The target is a bacterial protein of the PF11253 family.

Target sequence: MTTGYSGKPLVEKLGIKENMILHLINLPSKDFIKDWGTFPKQVQILDKPKSGLDMIHFFTVSSKEYRQKLPKLMSWIKPAGMIWISWPKKTSKIPSDMNENLIRDFALELGLVDIKVCAVDEVWSGLKLVIRKENR

Starting minibinder sequence: GIEEELDRAFSIKDDDERMRAVARLVRRIFEEAERRGYTEREFIELGERAIRIGRRLARKYKVAPDLFEFFVAAVGFFKERMARKARERAQ

A model of the two together, with the target as the first chain:
């Protein structure tokens, strides 16, 4: 799926590259990634988490769930890996207490930094988090 | 020391404020240990000590199990990353 900001497929906007190992949490639907575009060669999407992940994409409407799970997600990614957090846009009318500032502020407290924002689709926003260099 | 600081953080009544305070404190504890040049073994021992203190404080303040689970996960992250970095420096 091409989102409206840059015309690029979402897989490119998310930074998904060849050979990456991914884990996706709370996907909004079974076929949600069908519209992300053509995945690069040898990308693996794991059903169960393990350490050594290149990317986690975590969908949630709950700041409590976000805060609760974030340290474990940090432990699962590679030092240079990424965590995309997705939450509903206000215009979606999905009840949620998540917003970009909340996500950023808590991530900063745990030693992450936000480096990119992106629309995932018409309903979901995404914020890319990485571990700060001094914590890698 | 760290017992007094952890006690202060766990004693916070507001769930969101407590979670943020615990997050900041765990990060600060391990970053200070790193600045002091802790070895791999010392990071592991620091993590174990932090968990013992946190378990006692979780009981003392009757905090929800999910705060303690969060605390354990945060300690685990910093302990493992910094212990690994210390081991690599020693090689």
């Amino acid at each position: 799926m091409t989102t409206g900001y840059s015309g690029k497929p979402l897989v490119e906007k998310l930074g998904i590259k060849e050979n990456m190992i991914l884990h996706l949490i709370n996907l909004p639907s079974k076929d949600f990634i069908k519209d992300w575009g053509t995945f690069p060669k040898q990308v693996q999407i794991l059903d169960k988490p393990k350490s050594g992940l290149d990317m986690i994409h975590f969908f949630t409407v709950s700041s409590k769930e976000y805060r609760q799970k974030l340290p474990k997600l940090m432990s699962w990614i590679k030092p240079a890996g990424m965590i995309w957090i997705s939450w509903p846009k206000k215009t979606s009318k999905i009840p949620s207490d998540m917003n970009e500032n909340l996500i950023r502020d808590f991530a900063l407290e745990l030693g992450l930094v936000d480096i990119k924002v992106c629309a995932v689709d018409e309903v979901w926003s995404g914020l890319k988090l990485v571990i700060r260099k001094e914590n890698r | 020391g760290i017992e007094e600081e952890l006690d202060r953080a766990f004693s916070i009544k507001d769930d969101d404020e407590r979670m943020r305070a615990v997050a900041r404190l765990v990060r600060r504890i391990f970053e200070e240990a790193e600045r002091r040049g802790y070895t791999e073994r010392e990071f592991i021992e620091l993590g174990e000590r932090a968990i013992r203190i946190g378990r006692r404080l979780a009981r003392k303040y009757k905090v929800a199990p999910d705060l303690f689970e969060f605390f354990v996960a945060a300690v685990g992250f910093f302990k493992e990353r910094m212990a690994r970095k210390a081991r690599e420096r020693a090689q």

Every structure and every change in binding described here comes from computation, and none has been measured.

## Round 1: Ala74 to Arg

The binder's Ala74, in helix 4, rests against target Pro71. The predicted effect of this substitution on binding is sharply downward, and the starting design remains the baseline. The variant cannot be placed on the target with confidence. Probably a long, charged side chain does not fit where a methyl group meets the proline ring.

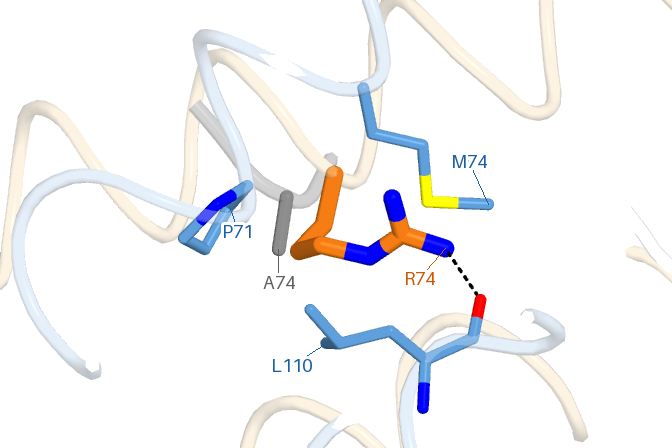
Ala74 to Arg near target Pro71, Met74 and Leu110, with the old side chain gray, the new one orange and target residues blue. Dashes in these pictures mark polar contacts in a single prediction; the description keeps to bonds found in a majority of the models.

## Round 2: Met19 to Phe

Met19, in binder helix 2, lies against target Arg67 and Phe106. Here predicted binding improves, and the variant becomes the baseline.

Phe19 keeps both partners, and its ring plausibly suits an aromatic neighbor and the flat end of an arginine better than a flexible methionine does. Elsewhere, binder Asp15 pairs with target Arg67, binder Glu69 hydrogen-bonds to target Gln68, and binder Arg27 meets target Glu109. Backbone-mediated hydrogen bonds from binder Arg27 and Asp66 are lost.

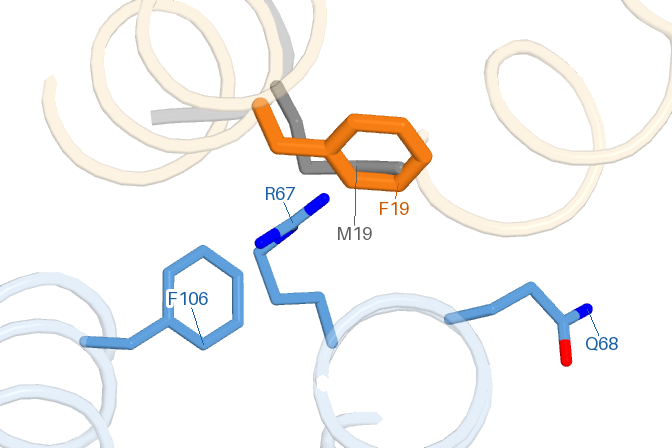
Met19 to Phe, with target Arg67, Gln68 and Phe106.

## Round 3: Glu80 to Gln

Glu80, in binder helix 4, has no lasting contact with the target. Following its change to Gln, predicted binding is essentially unaltered, so the baseline stands. Gln80 also stays clear of the target, which likely explains why removing the charge matters little.

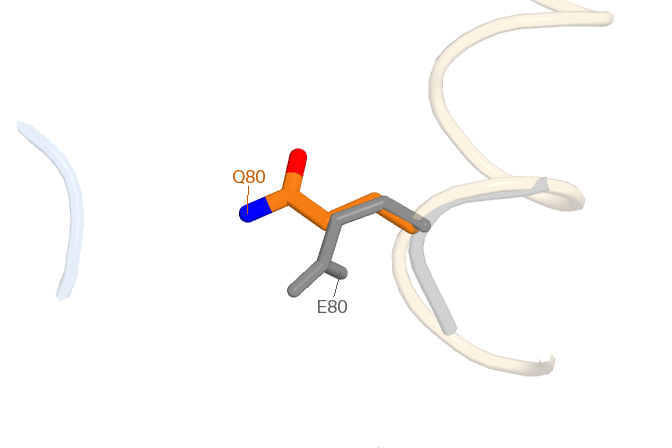
Glu80 to Gln, with no target residue near enough to draw.

## Round 4: Lys85 to Arg

Binder Lys85, in helix 4, hydrogen-bonds to the backbone of target Glu134 and leans on target Arg136. With Arg in its place, the binder is predicted to roughly match the baseline, and Lys stays. Arg85 keeps the hydrogen bond but leaves Arg136. Either long, positive side chain seems able to serve the backbone carbonyl.

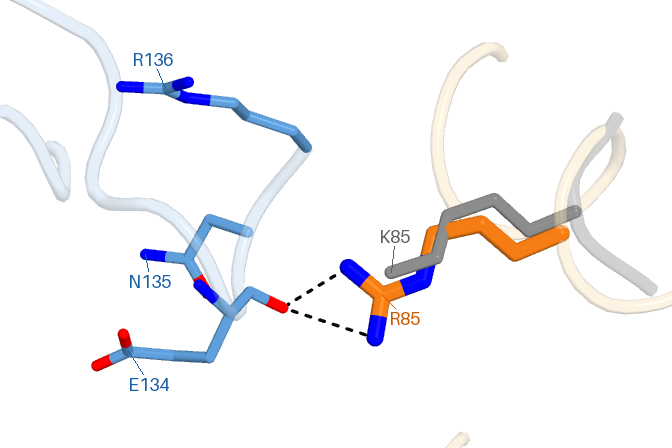
Lys85 to Arg, with target Glu134, Asn135 and Arg136.

## Round 5: Phe78 to Leu

Phe78, in binder helix 4, presses against target Leu110. If Leu is introduced, the forecast for binding is severe impairment, so Phe is retained.

Leu78 makes no consistent contact with the target. Binder Arg27 also parts from target Glu109, and binder Arg81 from target Pro79. Being hydrophobic is apparently not enough here: the reach of the ring seems to be needed.

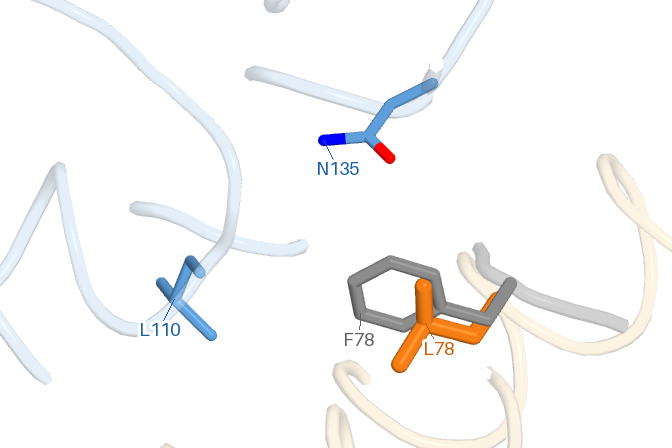
Phe78 to Leu, with target Leu110 and Asn135.

## Round 6: Asp66 to Leu

The binder's Asp66, in helix 4, forms a salt bridge with target Lys64. Predicted binding moves steeply downward with Leu, and the baseline is unchanged. Leu66 touches target Gln68 but cannot pair with the lysine. A nonpolar contact is probably a poor exchange for a complementary charge on this polar stretch of target helix.

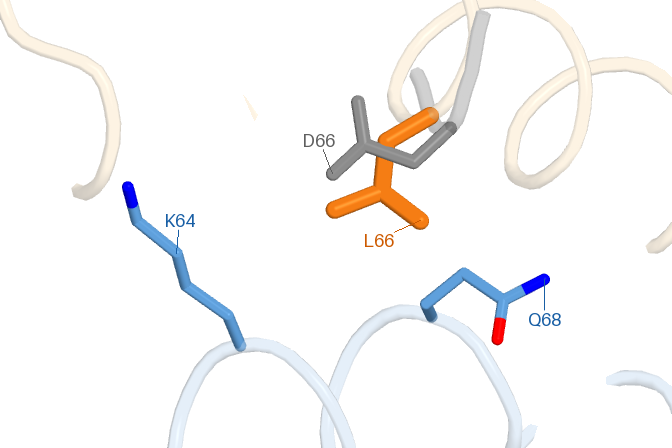
Asp66 to Leu, with target Lys64 and Gln68.

## Round 7: Ala73 to Pro

Ala73, in binder helix 4, sits against target Pro71. In this case binding is predicted to worsen greatly, and the substitution is dropped.

Pro73 touches target Pro71 and Lys72, but binder Asp15, Phe19 and Arg27 lose target Arg67, Phe106 and Leu110, respectively. Proline lacks the backbone NH that a helix relies on, so a distorted helix 4 may unseat helix 2 as well.

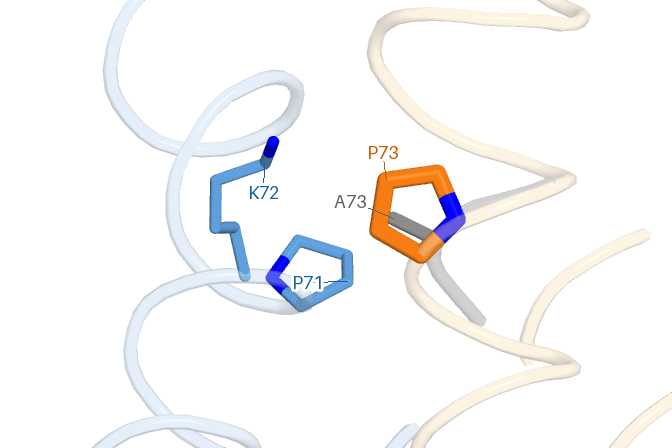
Ala73 to Pro, with target Pro71 and Lys72.

## Round 8: Phe77 to Pro

Binder Phe77, in helix 4, covers target Met74 and Ser75 on a helix and Ile131 on a strand. Following the substitution, predicted binding is drastically reduced, so the baseline stays. No reliable bound arrangement emerges. Losing a large hydrophobic ring and disrupting the helix could each be responsible, and this round cannot separate them.

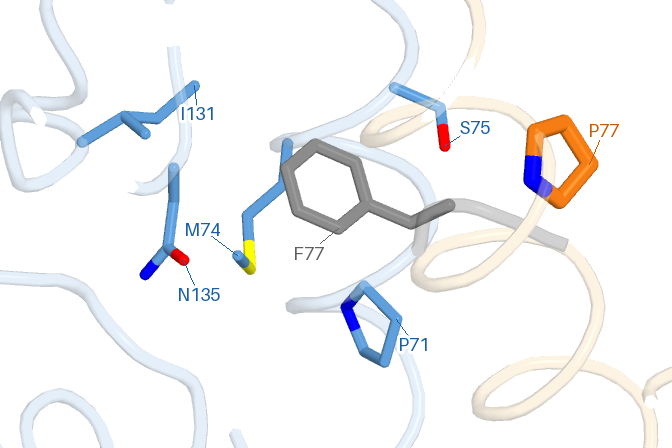
Phe77 to Pro, laid onto the earlier design's pose, with target Pro71, Met74, Ser75, Ile131 and Asn135.

## Round 9: Arg24 to Gln

Arg24, in binder helix 2, lies along target Glu109 and forms a salt bridge with it. With Gln in place, the binder is expected to fall far short of the baseline, and Arg is kept. Gln24 only grazes the glutamate. Shorter and neutral, it presumably gives up both the charge attraction and the side-by-side contact.

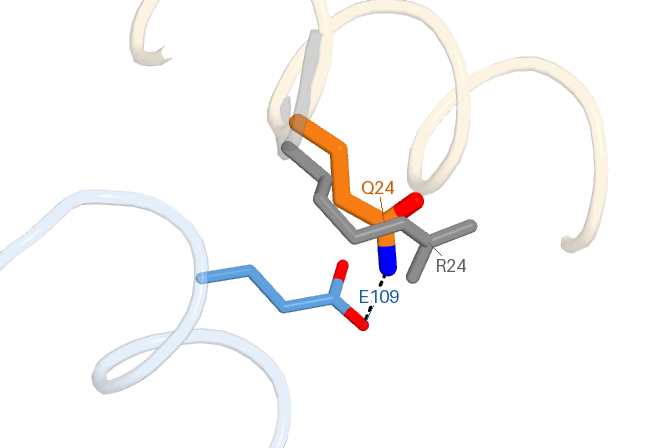
Arg24 to Gln, with target Glu109.

## Round 10: Arg81 to Met

In the baseline, Arg81 of binder helix 4 touches target Pro79, Asn135 and Arg136. If Met is introduced, the predicted verdict is improvement, and this variant is the new baseline.

Met81 touches only Asn135, but its neighbors engage: binder Arg84 hydrogen-bonds to the backbone of that asparagine, and binder Lys85 also bonds to the residue. Binder Arg27 regains its bond to the target Leu108 backbone while leaving Glu109. Binder Asp15 and Phe19 lose target Arg67 and Phe106, respectively. Removing a positive charge beside target Arg136 may let this end of the helix settle more favorably.

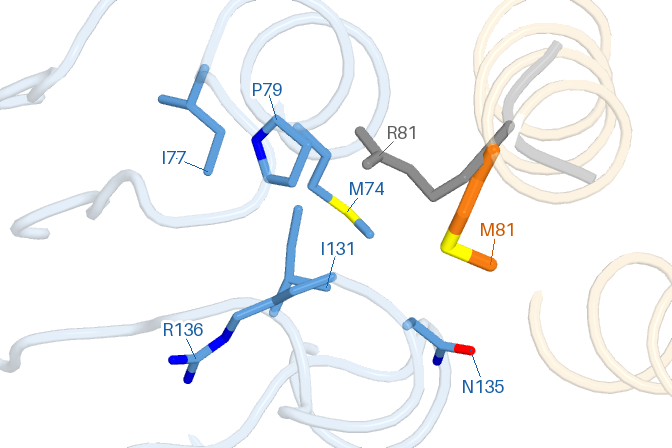
Arg81 to Met, with target Met74, Pro79, Ile131, Asn135 and Arg136.

## Round 11: Arg18 to Phe

Arg18, in binder helix 2, makes no persistent contact with the target. The direction of predicted binding is upward, and Phe18 joins Phe19 and Met81 in the baseline.

Phe18 does not engage the target either. Next door, however, binder Phe19 recovers target Phe106 and reaches target Lys64, which also forms a salt bridge with binder Asp15. The effect seems indirect, and the contacts do not reveal how it arises.

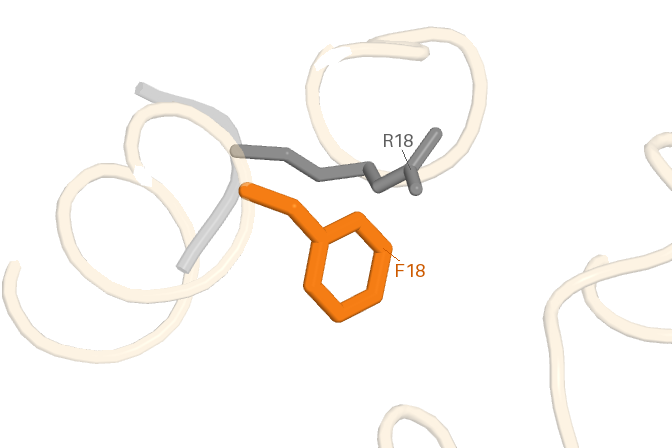
Arg18 to Phe, with no target residue within drawing range.

## Round 12: Ala23 to Glu

The binder's Ala23, in helix 2, nestles against target Phe106 and Leu110. Here predicted binding worsens markedly, leaving the baseline as it is. The modelling finds no trustworthy placement for the variant. Glutamate likely crowds a tight site, and it would also bring a charge against hydrophobic side chains.

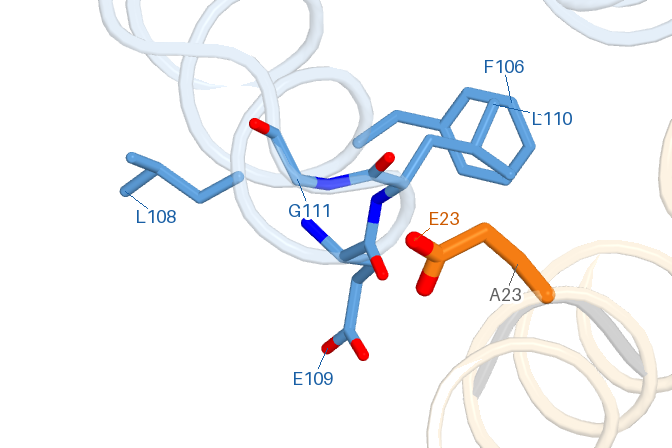
Ala23 to Glu, laid onto the earlier design's pose, with target Phe106, Glu109 and Leu110.

## Round 13: Ala23 to Val

The same binder alanine, against target Phe106 and Leu110, now becomes valine. Following this substitution, computed binding is heavily reduced, and Ala stays.

Val23 keeps both partners and adds target Glu109, while binder Arg27 loses target Gly111. Since charged and nonpolar replacements both fare badly, limited space is the likeliest shared cause. Valine's branched side chain is also less suited to a helix.

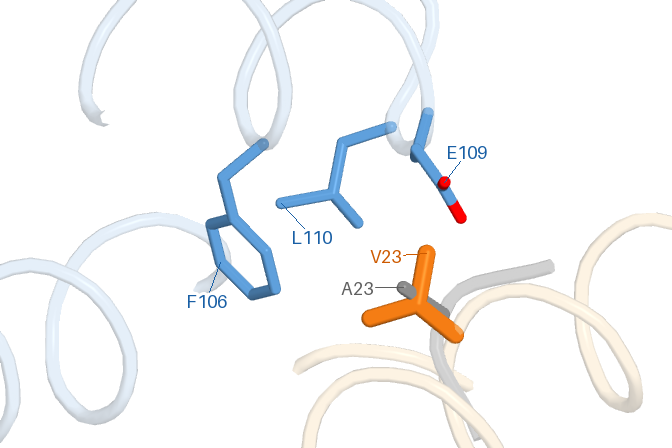
Ala23 to Val, with target Phe106, Glu109 and Leu110.

## Round 14: Asp15 to Tyr

Asp15, in binder helix 2, now has a salt bridge to target Lys64. With Tyr in place, the binder is predicted to perform about as well as the baseline, which is retained. Tyr15 lies against the same lysine. Its ring may compensate for the lost charge pair, or that pair may contribute little.

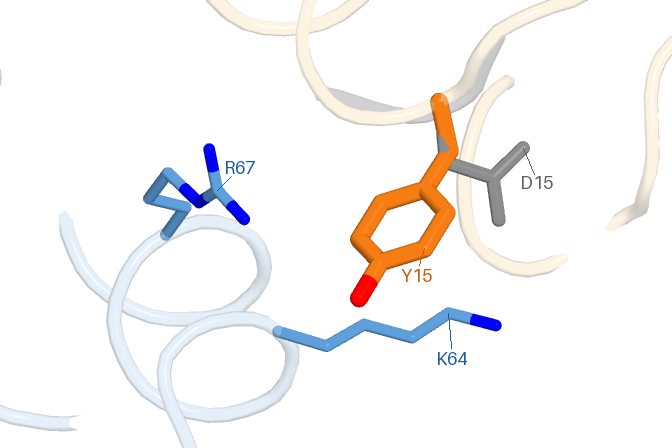
Asp15 to Tyr, with target Lys64 and Arg67.

## Round 15: Arg84 to Leu

Binder Arg84, in helix 4, touches target Pro79 and hydrogen-bonds to the backbone of target Asn135 and Arg136. If Leu is introduced, the expected result is a major impairment of binding, so Arg remains.

Leu84 loses hold of the target, and a new contact between binder Asp16 and target Arg67 does not make up for it. Exposed backbone carbonyls probably call for a long hydrogen-bond donor, which leucine is not.

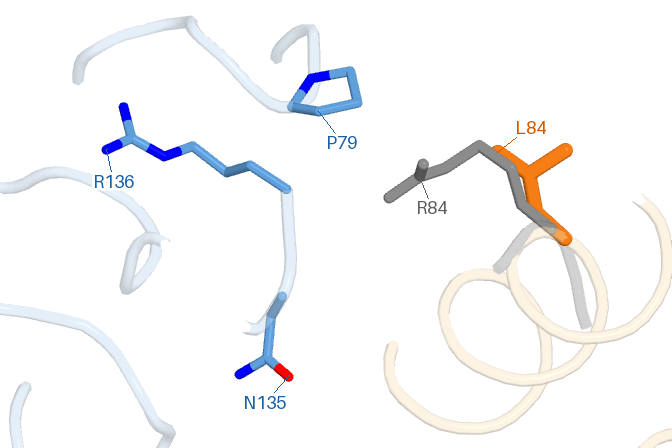
Arg84 to Leu, with target Pro79, Asn135 and Arg136.

## Round 16: Asp66 to Glu

Binder Asp66 pairs with target Lys64, and also touches target Gln68, with a backbone hydrogen bond between them. Predicted binding shows no clear shift in either direction, and the baseline keeps Asp.

Glu66 lacks that hydrogen bond but touches both residues and preserves the salt bridge. Set beside the leucine result, this suggests that negative charge matters more here than exact length.

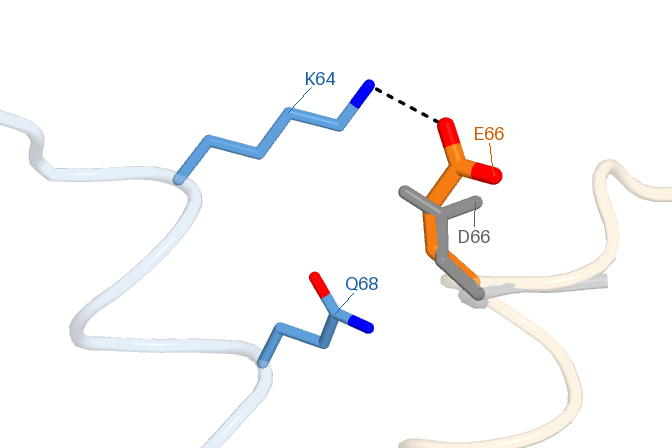
Asp66 to Glu, with target Lys64 and Gln68.

## What the target wants

The best design carries Met19 to Phe, Arg81 to Met and Arg18 to Phe. Its modelled interface is confident, and it is predicted to bind far better than the starting design.

Final sequence: GIEEELDRAFSIKDDDEFFRAVARLVRRIFEEAERRGYTEREFIELGERAIRIGRRLARKYKVAPDLFEFFVAAVGFFKEMMARKARERAQ

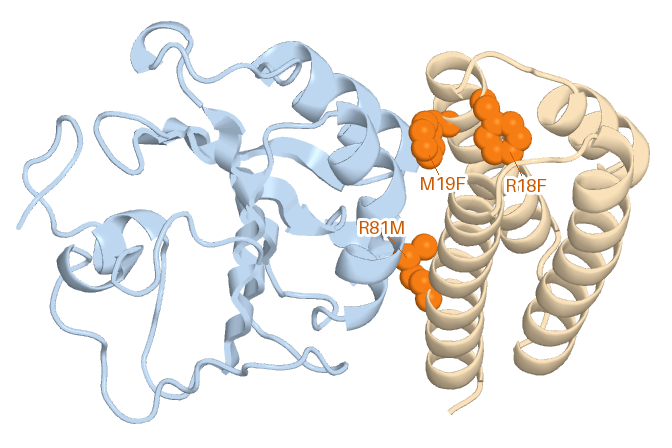
The final complex, with the target pale blue, the binder pale orange and side chains that differ from the start as orange spheres.

The predictions favor a close-fitting hydrophobic center on binder helices 2 and 4. Aromatic rings suit binder position 19, against target Arg67 and Phe106, and position 78, against target Leu110. Binder Phe77 covers target Met74 and Ile131, though only proline is tried in its place, and the untested Phe70 spans target Pro71 and Phe106. Alanine is favored at binder position 23, facing target Phe106 and Leu110, and at 73 and 74, facing target Pro71.

Around this center, the predictions favor matched polar groups: a binder acid at 66 for target Lys64, Arg at 24 for target Glu109, and long donors, Arg at 84 and Lys or Arg at 85, for the target backbone from Glu134 to Arg136. Met is preferred to Arg at binder position 81, and Phe to Arg at 18, apparently indirectly. Binder positions 15 and 80 tolerate the substitutions tried.

The predicted liabilities are extra bulk at binder positions 23 and 74, proline within helix 4, a smaller side chain at 78, and neutral replacements for the charged residues at 24, 66 and 84.